# Side-chain swaps in a minibinder against an SRPBCC family protein

A largely nonpolar site spread over helices, strands and proline-containing loops poses a particular chemical problem: a binder has to cover an uneven, greasy surface while accommodating the polar and charged groups beside it. The target here, an SRPBCC family protein from Actinomycetota, presents such a site to a helical minibinder of 82 residues.

Target sequence: MASTPSSFPCLDDPVPRPSEHPAPAKGPCVATVKFTVTRDLPLPARAVFDELIDWQGHAKWVPLTRVEILKGDGGPGTEFIATSGIWPAALPDRMRVDSLDADAMTVRVTKFGPVLTGDVHLKVSSTGDQTSRLEWVEDVLVPYMPQFLAKPVAAAARQGFQTSISRMAKLIAA

Starting binder sequence: NIEETKRRIRILITIIITIIATLRYLRAARKKVDDDYPDGDDDANALREKLDDAIDVGSFLLAVSAIELFATIVELQQLLNQ

The predicted pose of the binder on its target:
């Protein structure tokens, strides 16, 4: 889908994604919610990366979130559901690990619904013996959301991810 | 069913309004700390951190709730079109 100026009502023309799962229900609006979180951490890159790829362990540091592994051992092909919030504001988020490069410390994950679709990219870099840099990119489509809400929602989500990363860092340092 | 889905939407709207009101209060409290205390005050910095954490968690939950509201509206629309 080419990026077009938004209209009233929301029209469009979302680009088909390279995926085998059913697309989420689509309405006249699809908002692109995209953000990047970059953090310098006083921790070895290996320790950060190992915690990030412990998918079930995300429940320890992501607020009000539980994780269920559906299949896989954590590497490529692993599928899991992260559910954030409490009913009726509990948002299930099904994901598949597409690639995991332990040497480069990079991961690509695809979101499959039931609500959110899109891509997640994680990269950890060593900046010193006991220091590292985490880049976390979320590029997500939200059905039926007007595009003018995309920026405030992305800002709110980004703040939550900042807090999650701070909690993760404290957990690793303990 | 349709009535349960309508109820979920009403609860979601209430949750969102409550979170927004709470965030307005927390941000006002955060501003007051900045107005009343210098950046080098250790006790004020500890309070700033707690307020910032609460604001960030609240913001995350607002995003989650907003997304779920639209997903639930989709569900209702589909049920009404059956």
């Amino acid at each position: 889908m080419a990026s077009t100026p938004s209209s009233f009502p929301c029209l469009d023309d979302p680009v088909p994604r390279p995926s085998e799962h059913p697309a989420p229900a689509k309405g006249p609006c699809v908002a692109t919610v995209k953000f990047t979180v970059t953090r310098d951490l006083p921790l070895p890159a290996r320790a950060v990366f190992d915690e990030l790829i412990d998918w079930q362990g995300h429940a320890k540091w992501v607020p009000l979130t539980r994780v269920e592994i559906l299949k896989g051992d954590g590497g490529p092909g692993t599928e899991f559901i992260a559910t954030s919030g409490i009913w009726p504001a509990a948002l299930p988020d099904r994901m598949r690990v597409d690639s995991l490069d332990a040497d480069a410390m990079t991961v690509r994950v695809t979101k499959f619904g039931p609500v959110l679709t899109g891509d997640v990219h994680l990269k950890v870099s060593s900046t010193g013996d006991q220091t590292s840099r985490l880049e976390w990119v979320e590029d997500v489509l939200v059905p039926y959301m007007p595009q003018f809400l995309a920026k405030p929602v992305a800002a709110a989500a980004r703040q939550g991810f900042q807090t999650s990363i701070s909690r993760m860092a404290k957990l690793i340092a303990a | 069913n349709i009535e349960e889905t309508k109820r979920r939407i009403r609860i979601l709207i209430t949750i969102i309004i409550t979170i927004i009101a709470t965030l307005r209060y927390l941000r006002a409290a955060r501003k007051k700390v900045d107005d009343d205390y210098p950046d080098g005050d250790d006790d004020a910095n500890a309070l700033r951190e707690k307020l910032d954490d609460a604001i960030d968690v609240g913001s995350f939950l607002l995003a989650v709730s907003a997304i779920e509201l639209f997903a639930t509206i989709v569900e209702l629309q589909q049920l009404l079109n059956q």

The structures and binding outcomes are all computational predictions, not measured in any experiment. Each variant is made from, and compared with, the working design, meaning the best design up to that point. Swaps always refer to binder residues.

## The P88 loop and the charged edge

With L12T, the design is expected to be a much stronger binder. In helix 1 of the binder, leucine lies against target loop residues P88 and A89, whereas threonine touches only A89. Binder I15 shifts from target P88 to A89, and binder F60 and E68 gain target V62 and A90, respectively. The smaller, more polar side chain may let both helices settle more comfortably against the target. This variant becomes the working design.

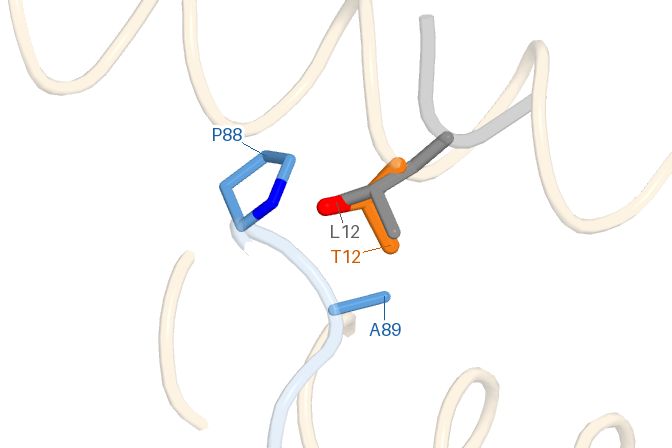
L12T beside target P88 and A89, with the old side chain in gray, the new one in orange and target residues in blue. Only one of the repeated predictions is pictured each time, with dashes for its possible hydrogen bonds; the discussion ignores those that don't recur across predictions.

R7V + E49P leaves predicted binding essentially unchanged. Binder R7 only grazes target W87, while E49, in helix 2, forms a salt bridge with target K170. Neither replacement keeps a steady contact. The salt bridge appears dispensable, at least in this pairing, and the swaps are not carried forward.

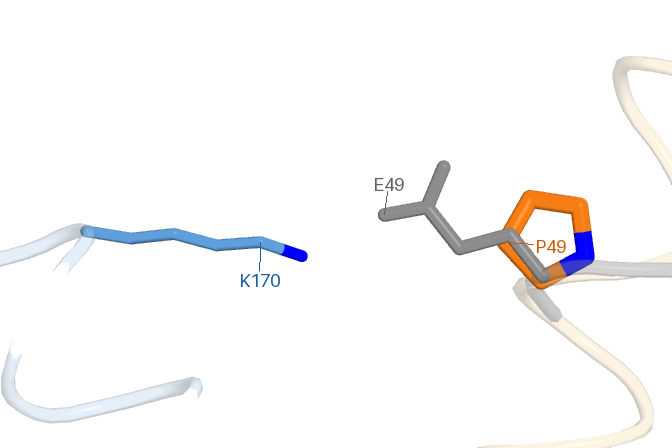
E49P shown with target K170.

The R8L variant is expected to be a much weaker binder. Leucine still rests on target P88, as arginine does, but binder I15 loses target A89 and binder E68 loses target A90. A new contact between binder L61 and target I86 does not compensate. Arginine's length or charge may help position the binder along this loop, so R8 stays.

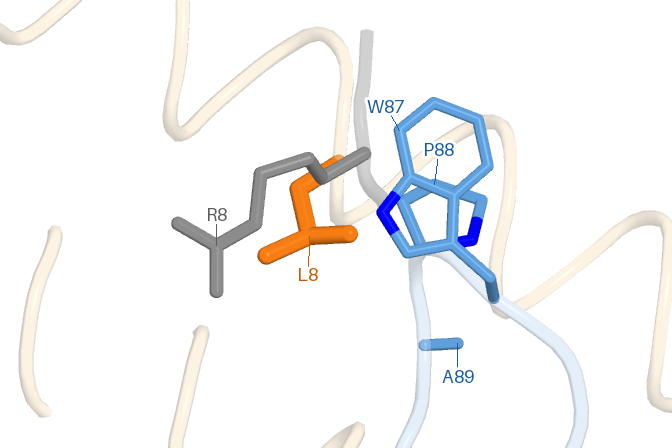
R8L beside target W87, P88 and A89.

A much weaker binder is also expected from E68D. Glutamate reaches from helix 2 to target A89 and A90, but aspartate reaches only A89, and binder I15 loses its own contact with that alanine. Because the swap keeps the charge and removes a methylene group, reach is the likely issue. The working design keeps E68.

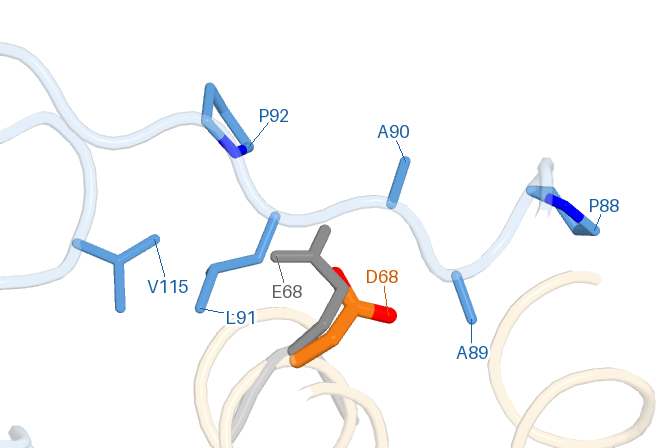
E68D with target residues P88 through P92 and V115.

T12V is expected to give a weaker binder and is set aside. Valine keeps target A89 and adds P88, restoring the pattern of the original leucine. Since valine and threonine are nearly the same shape, size alone seems insufficient to explain the preference. The hydroxyl may suit this loop better than a purely hydrocarbon side chain, although no hydrogen bond from it to the target is seen.

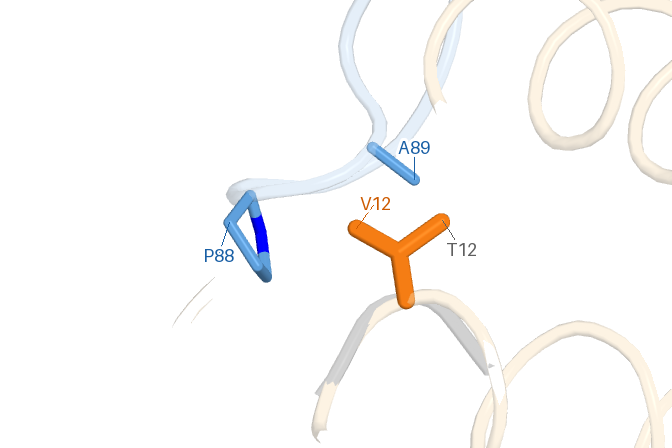
T12V next to target P88 and A89.

## The helical face around Q159, T163 and R167

Together, D53F + D56Q are expected to make a much weaker binder. Binder D53 hydrogen-bonds to target T163 and forms a salt bridge with R167, whereas phenylalanine merely lies against both. At binder position 56, glutamine keeps touching target Q159 and T163, but the hydrogen bond moves from the former to the latter. Elsewhere, binder F70 gains target F8 and binder E68 loses target A90. Added bulk or lost negative charge could be responsible, but the swaps cannot be judged separately, and neither is kept.

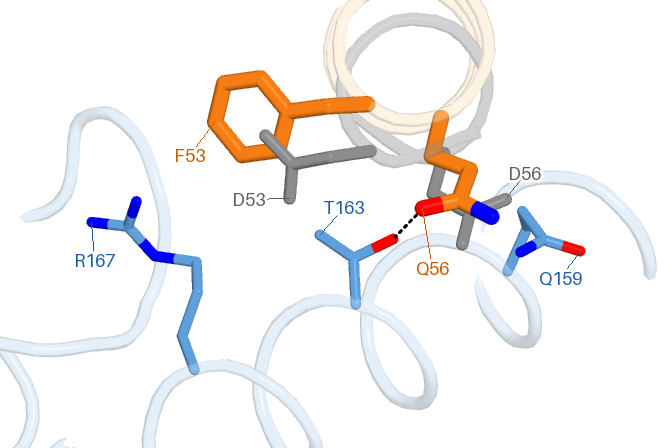
D53F + D56Q facing target Q159, T163 and R167.

D53P is expected to bind about as well as the working design, which stays as it is. Proline gives up the hydrogen bond to target T163 and the salt bridge to R167, and only brushes T163. These polar interactions thus seem to add little net benefit, perhaps because water competes for them. Their loss alone is unlikely to explain the preceding variant.

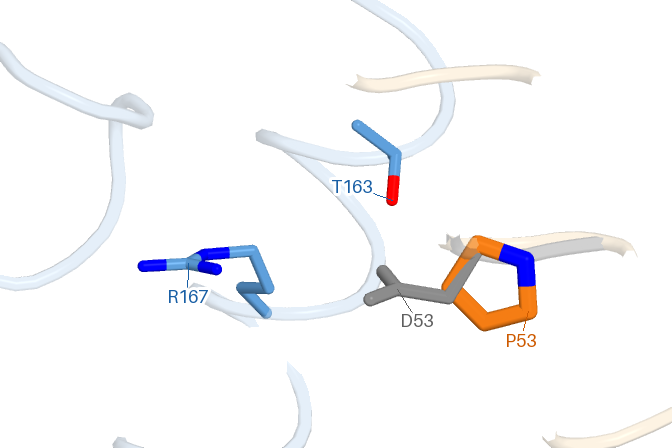
D53P with target T163 and R167.

For D56E + S59K, the expectation is a weaker binder. Glutamate remains against target Q159 and T163 but lacks aspartate's hydrogen bond to Q159. Binder S59 nestles against target A156 and Q159, while lysine finds no stable partner, and binder F60 also loses target V62. Longer side chains may fit poorly where these helices meet, though either swap could carry the penalty. Both are dropped.

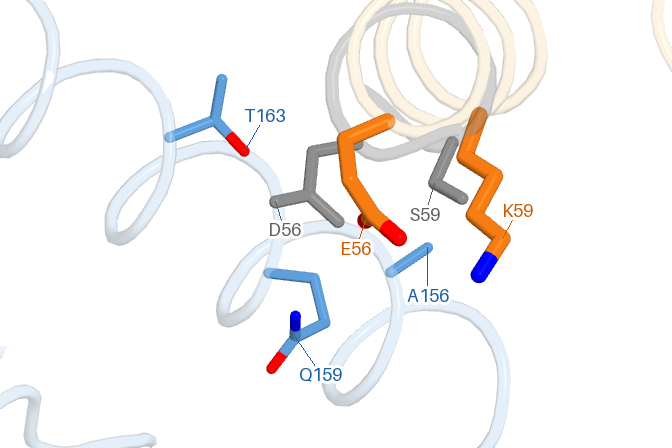
D56E + S59K opposite target A156, Q159 and T163.

## Along binder helix 2

F70G makes little difference to expected binding and is not adopted. Phenylalanine covers target Y144, M145, P146 and L149, while glycine hardly reaches Y144. Binder A71 picks up target Y144, but binder F60 loses target V62 and binder I67 loses target V153. The contacts do not explain why removing so much packing costs so little.

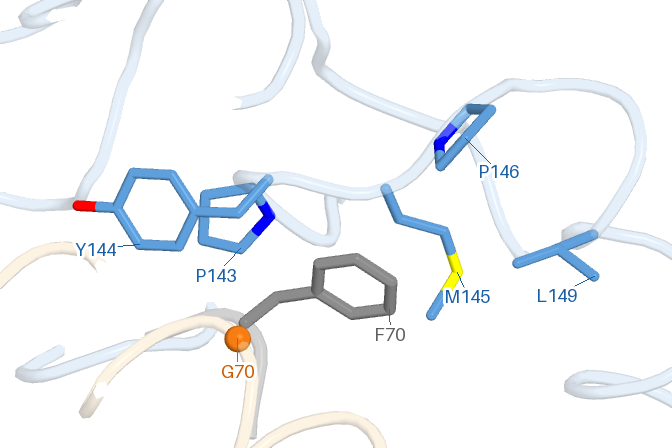
F70G beside target residues P143 through P146 and L149.

With E68L, a weaker binder is expected, so glutamate remains. Leucine retains target A89 and A90 and adds L91, yet binder R8 and T12 come away from target P88 and A89, respectively. Extra local packing apparently comes at the expense of helix 1. Taken with E68D, this suggests that the position benefits from both glutamate's length and its polar tip.

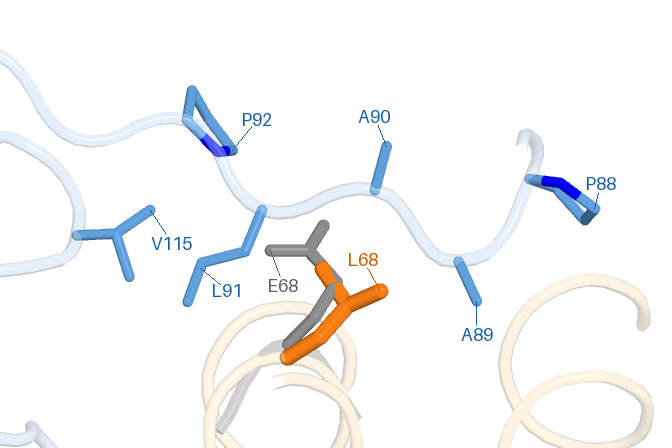
E68L with target residues P88 through P92 and V115.

D53S is expected to be neither a stronger nor a weaker binder. Serine makes only glancing contact with target T163, giving up the hydrogen bond there and the salt bridge to target R167. As with proline, a compact residue seems able to stand in for aspartate. The working design is unchanged.

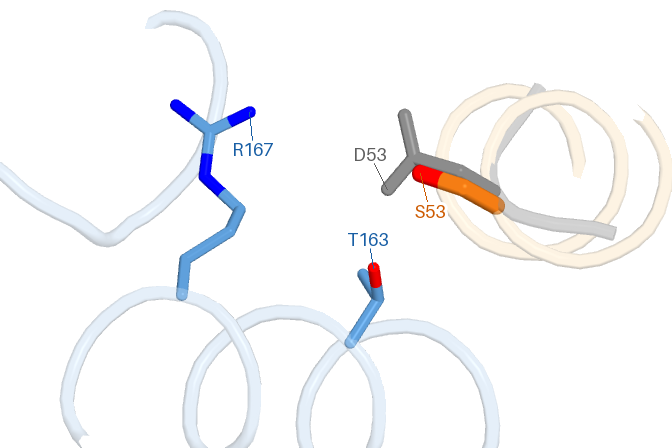
D53S near target T163 and R167.

V74G is expected to produce a stronger binder. Valine sits against target Y144, and glycine scarcely touches it, but binder Q78 now forms a hydrogen bond to that tyrosine. Removing the branched side chain plausibly makes room for this interaction, enough to offset glycine's usual cost in a helix. V74G joins L12T in the working design.

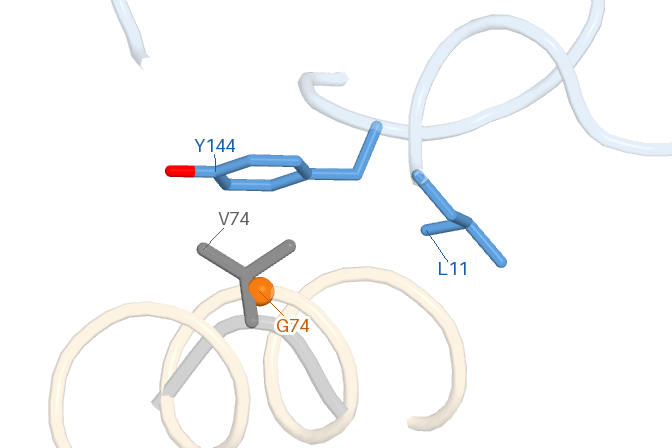
V74G with target L11 and Y144.

The D56G + A66I variant is expected to be a stronger binder. Glycine surrenders aspartate's hydrogen bond to target Q159 and only skims Q159, G160 and T163. Isoleucine packs against target V153, which alanine barely reaches. Binder F60 also gains target F161, while binder D53 loses its hydrogen bond to target T163. Better nonpolar filling at position 66, a closer approach at position 56, or both could account for the gain, since no variant isolates either swap. Both enter the working design.

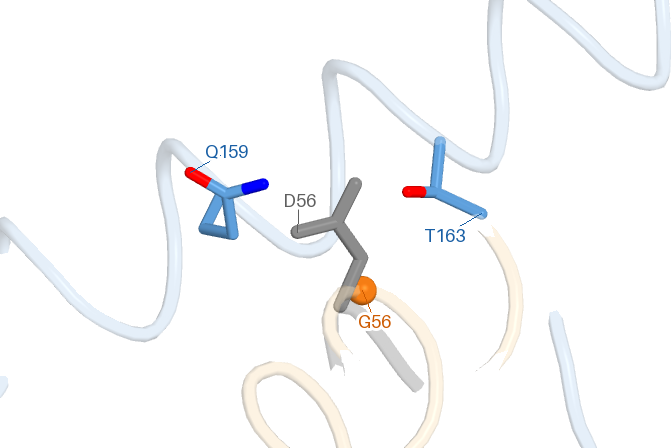
D56G facing target Q159 and T163.

## The binder's aromatic positions

With F70Y, predicted binding holds about level. Tyrosine preserves the contacts with target Y144, M145, P146 and L149, but not the one that phenylalanine makes with target F8 in the current working design. Binder Q77 also loses target L11. The added hydroxyl offers no evident advantage, and F70 is retained.

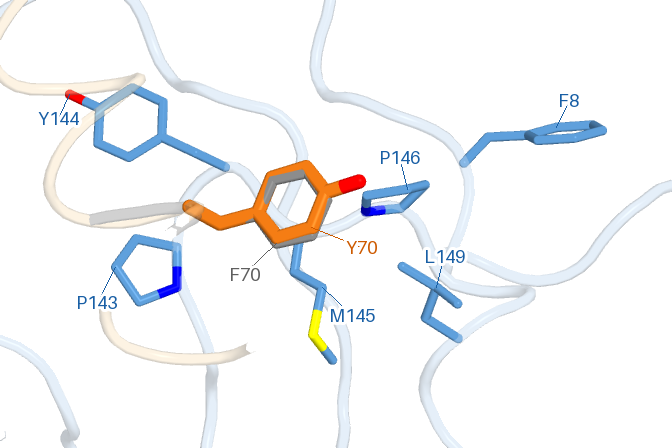
F70Y among target F8, residues P143 through P146, and L149.

E4A + F60V is expected to yield a binder of similar strength. Binder E4 has only a marginal contact with target W87, and alanine has no steady one. Binder F60 spans target V62, P63, S84, G160 and F161, of which valine keeps P63 and G160. Binder I15, I55 and V57 gain target I86, Q159 and L64, respectively, while binder T12, E68 and Q77 lose target A89, A90 and L11. This redistribution may compensate for the missing ring. Neither swap is carried forward.

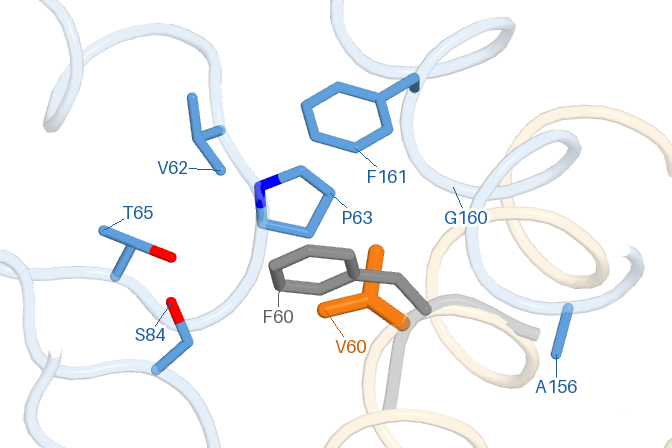
F60V surrounded by target V62, P63, T65, S84, A156, G160 and F161.

## The interface as a whole

The best design overall carries L12T + D56G + A66I + V74G. It is expected to be a much stronger binder than the starting design, and its interface is modeled with confidence.

Final binder sequence: NIEETKRRIRITITIIITIIATLRYLRAARKKVDDDYPDGDDDANALREKLDDAIGVGSFLLAVSIIELFATIGELQQLLNQ

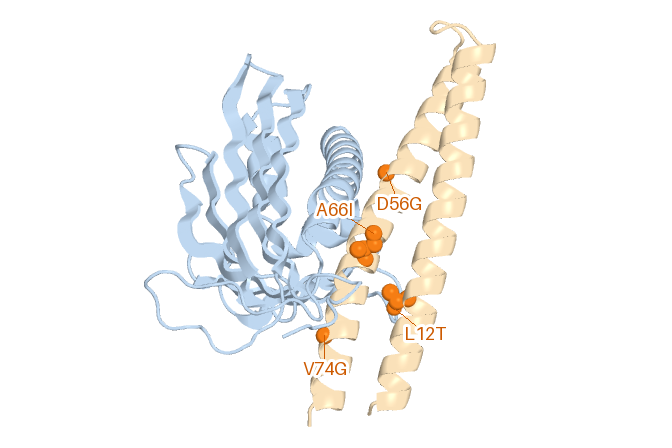
The final complex, with the target in pale blue, the binder in pale orange and the side chains that differ from the start as orange spheres.

The predictions favor a binder that meets the target's P88–A90 loop with specific polar side chains: arginine at position 8, threonine at 12 and glutamate at 68. Hydrocarbon alternatives fare worse at each of these positions, even when they touch more of the loop, as does a shorter acid at 68.

Helix 2 supplies the modeled nonpolar core. Binder V57, L61, A63, V64, I67 and A71 contribute to it, although none is varied here. The rings at binder positions 60 and 70 make broad contacts yet appear replaceable, as do the salt bridges to target R167 and K170.

Elsewhere on that helix, the predictions favor glycine at 74, with binder Q78 free to reach target Y144, and glycine at 56 combined with isoleucine at 66 against target V153. They disfavor the bulkier pairs tried at binder positions 53, 56 and 59, which suggests keeping side chains compact opposite target Q159 and T163.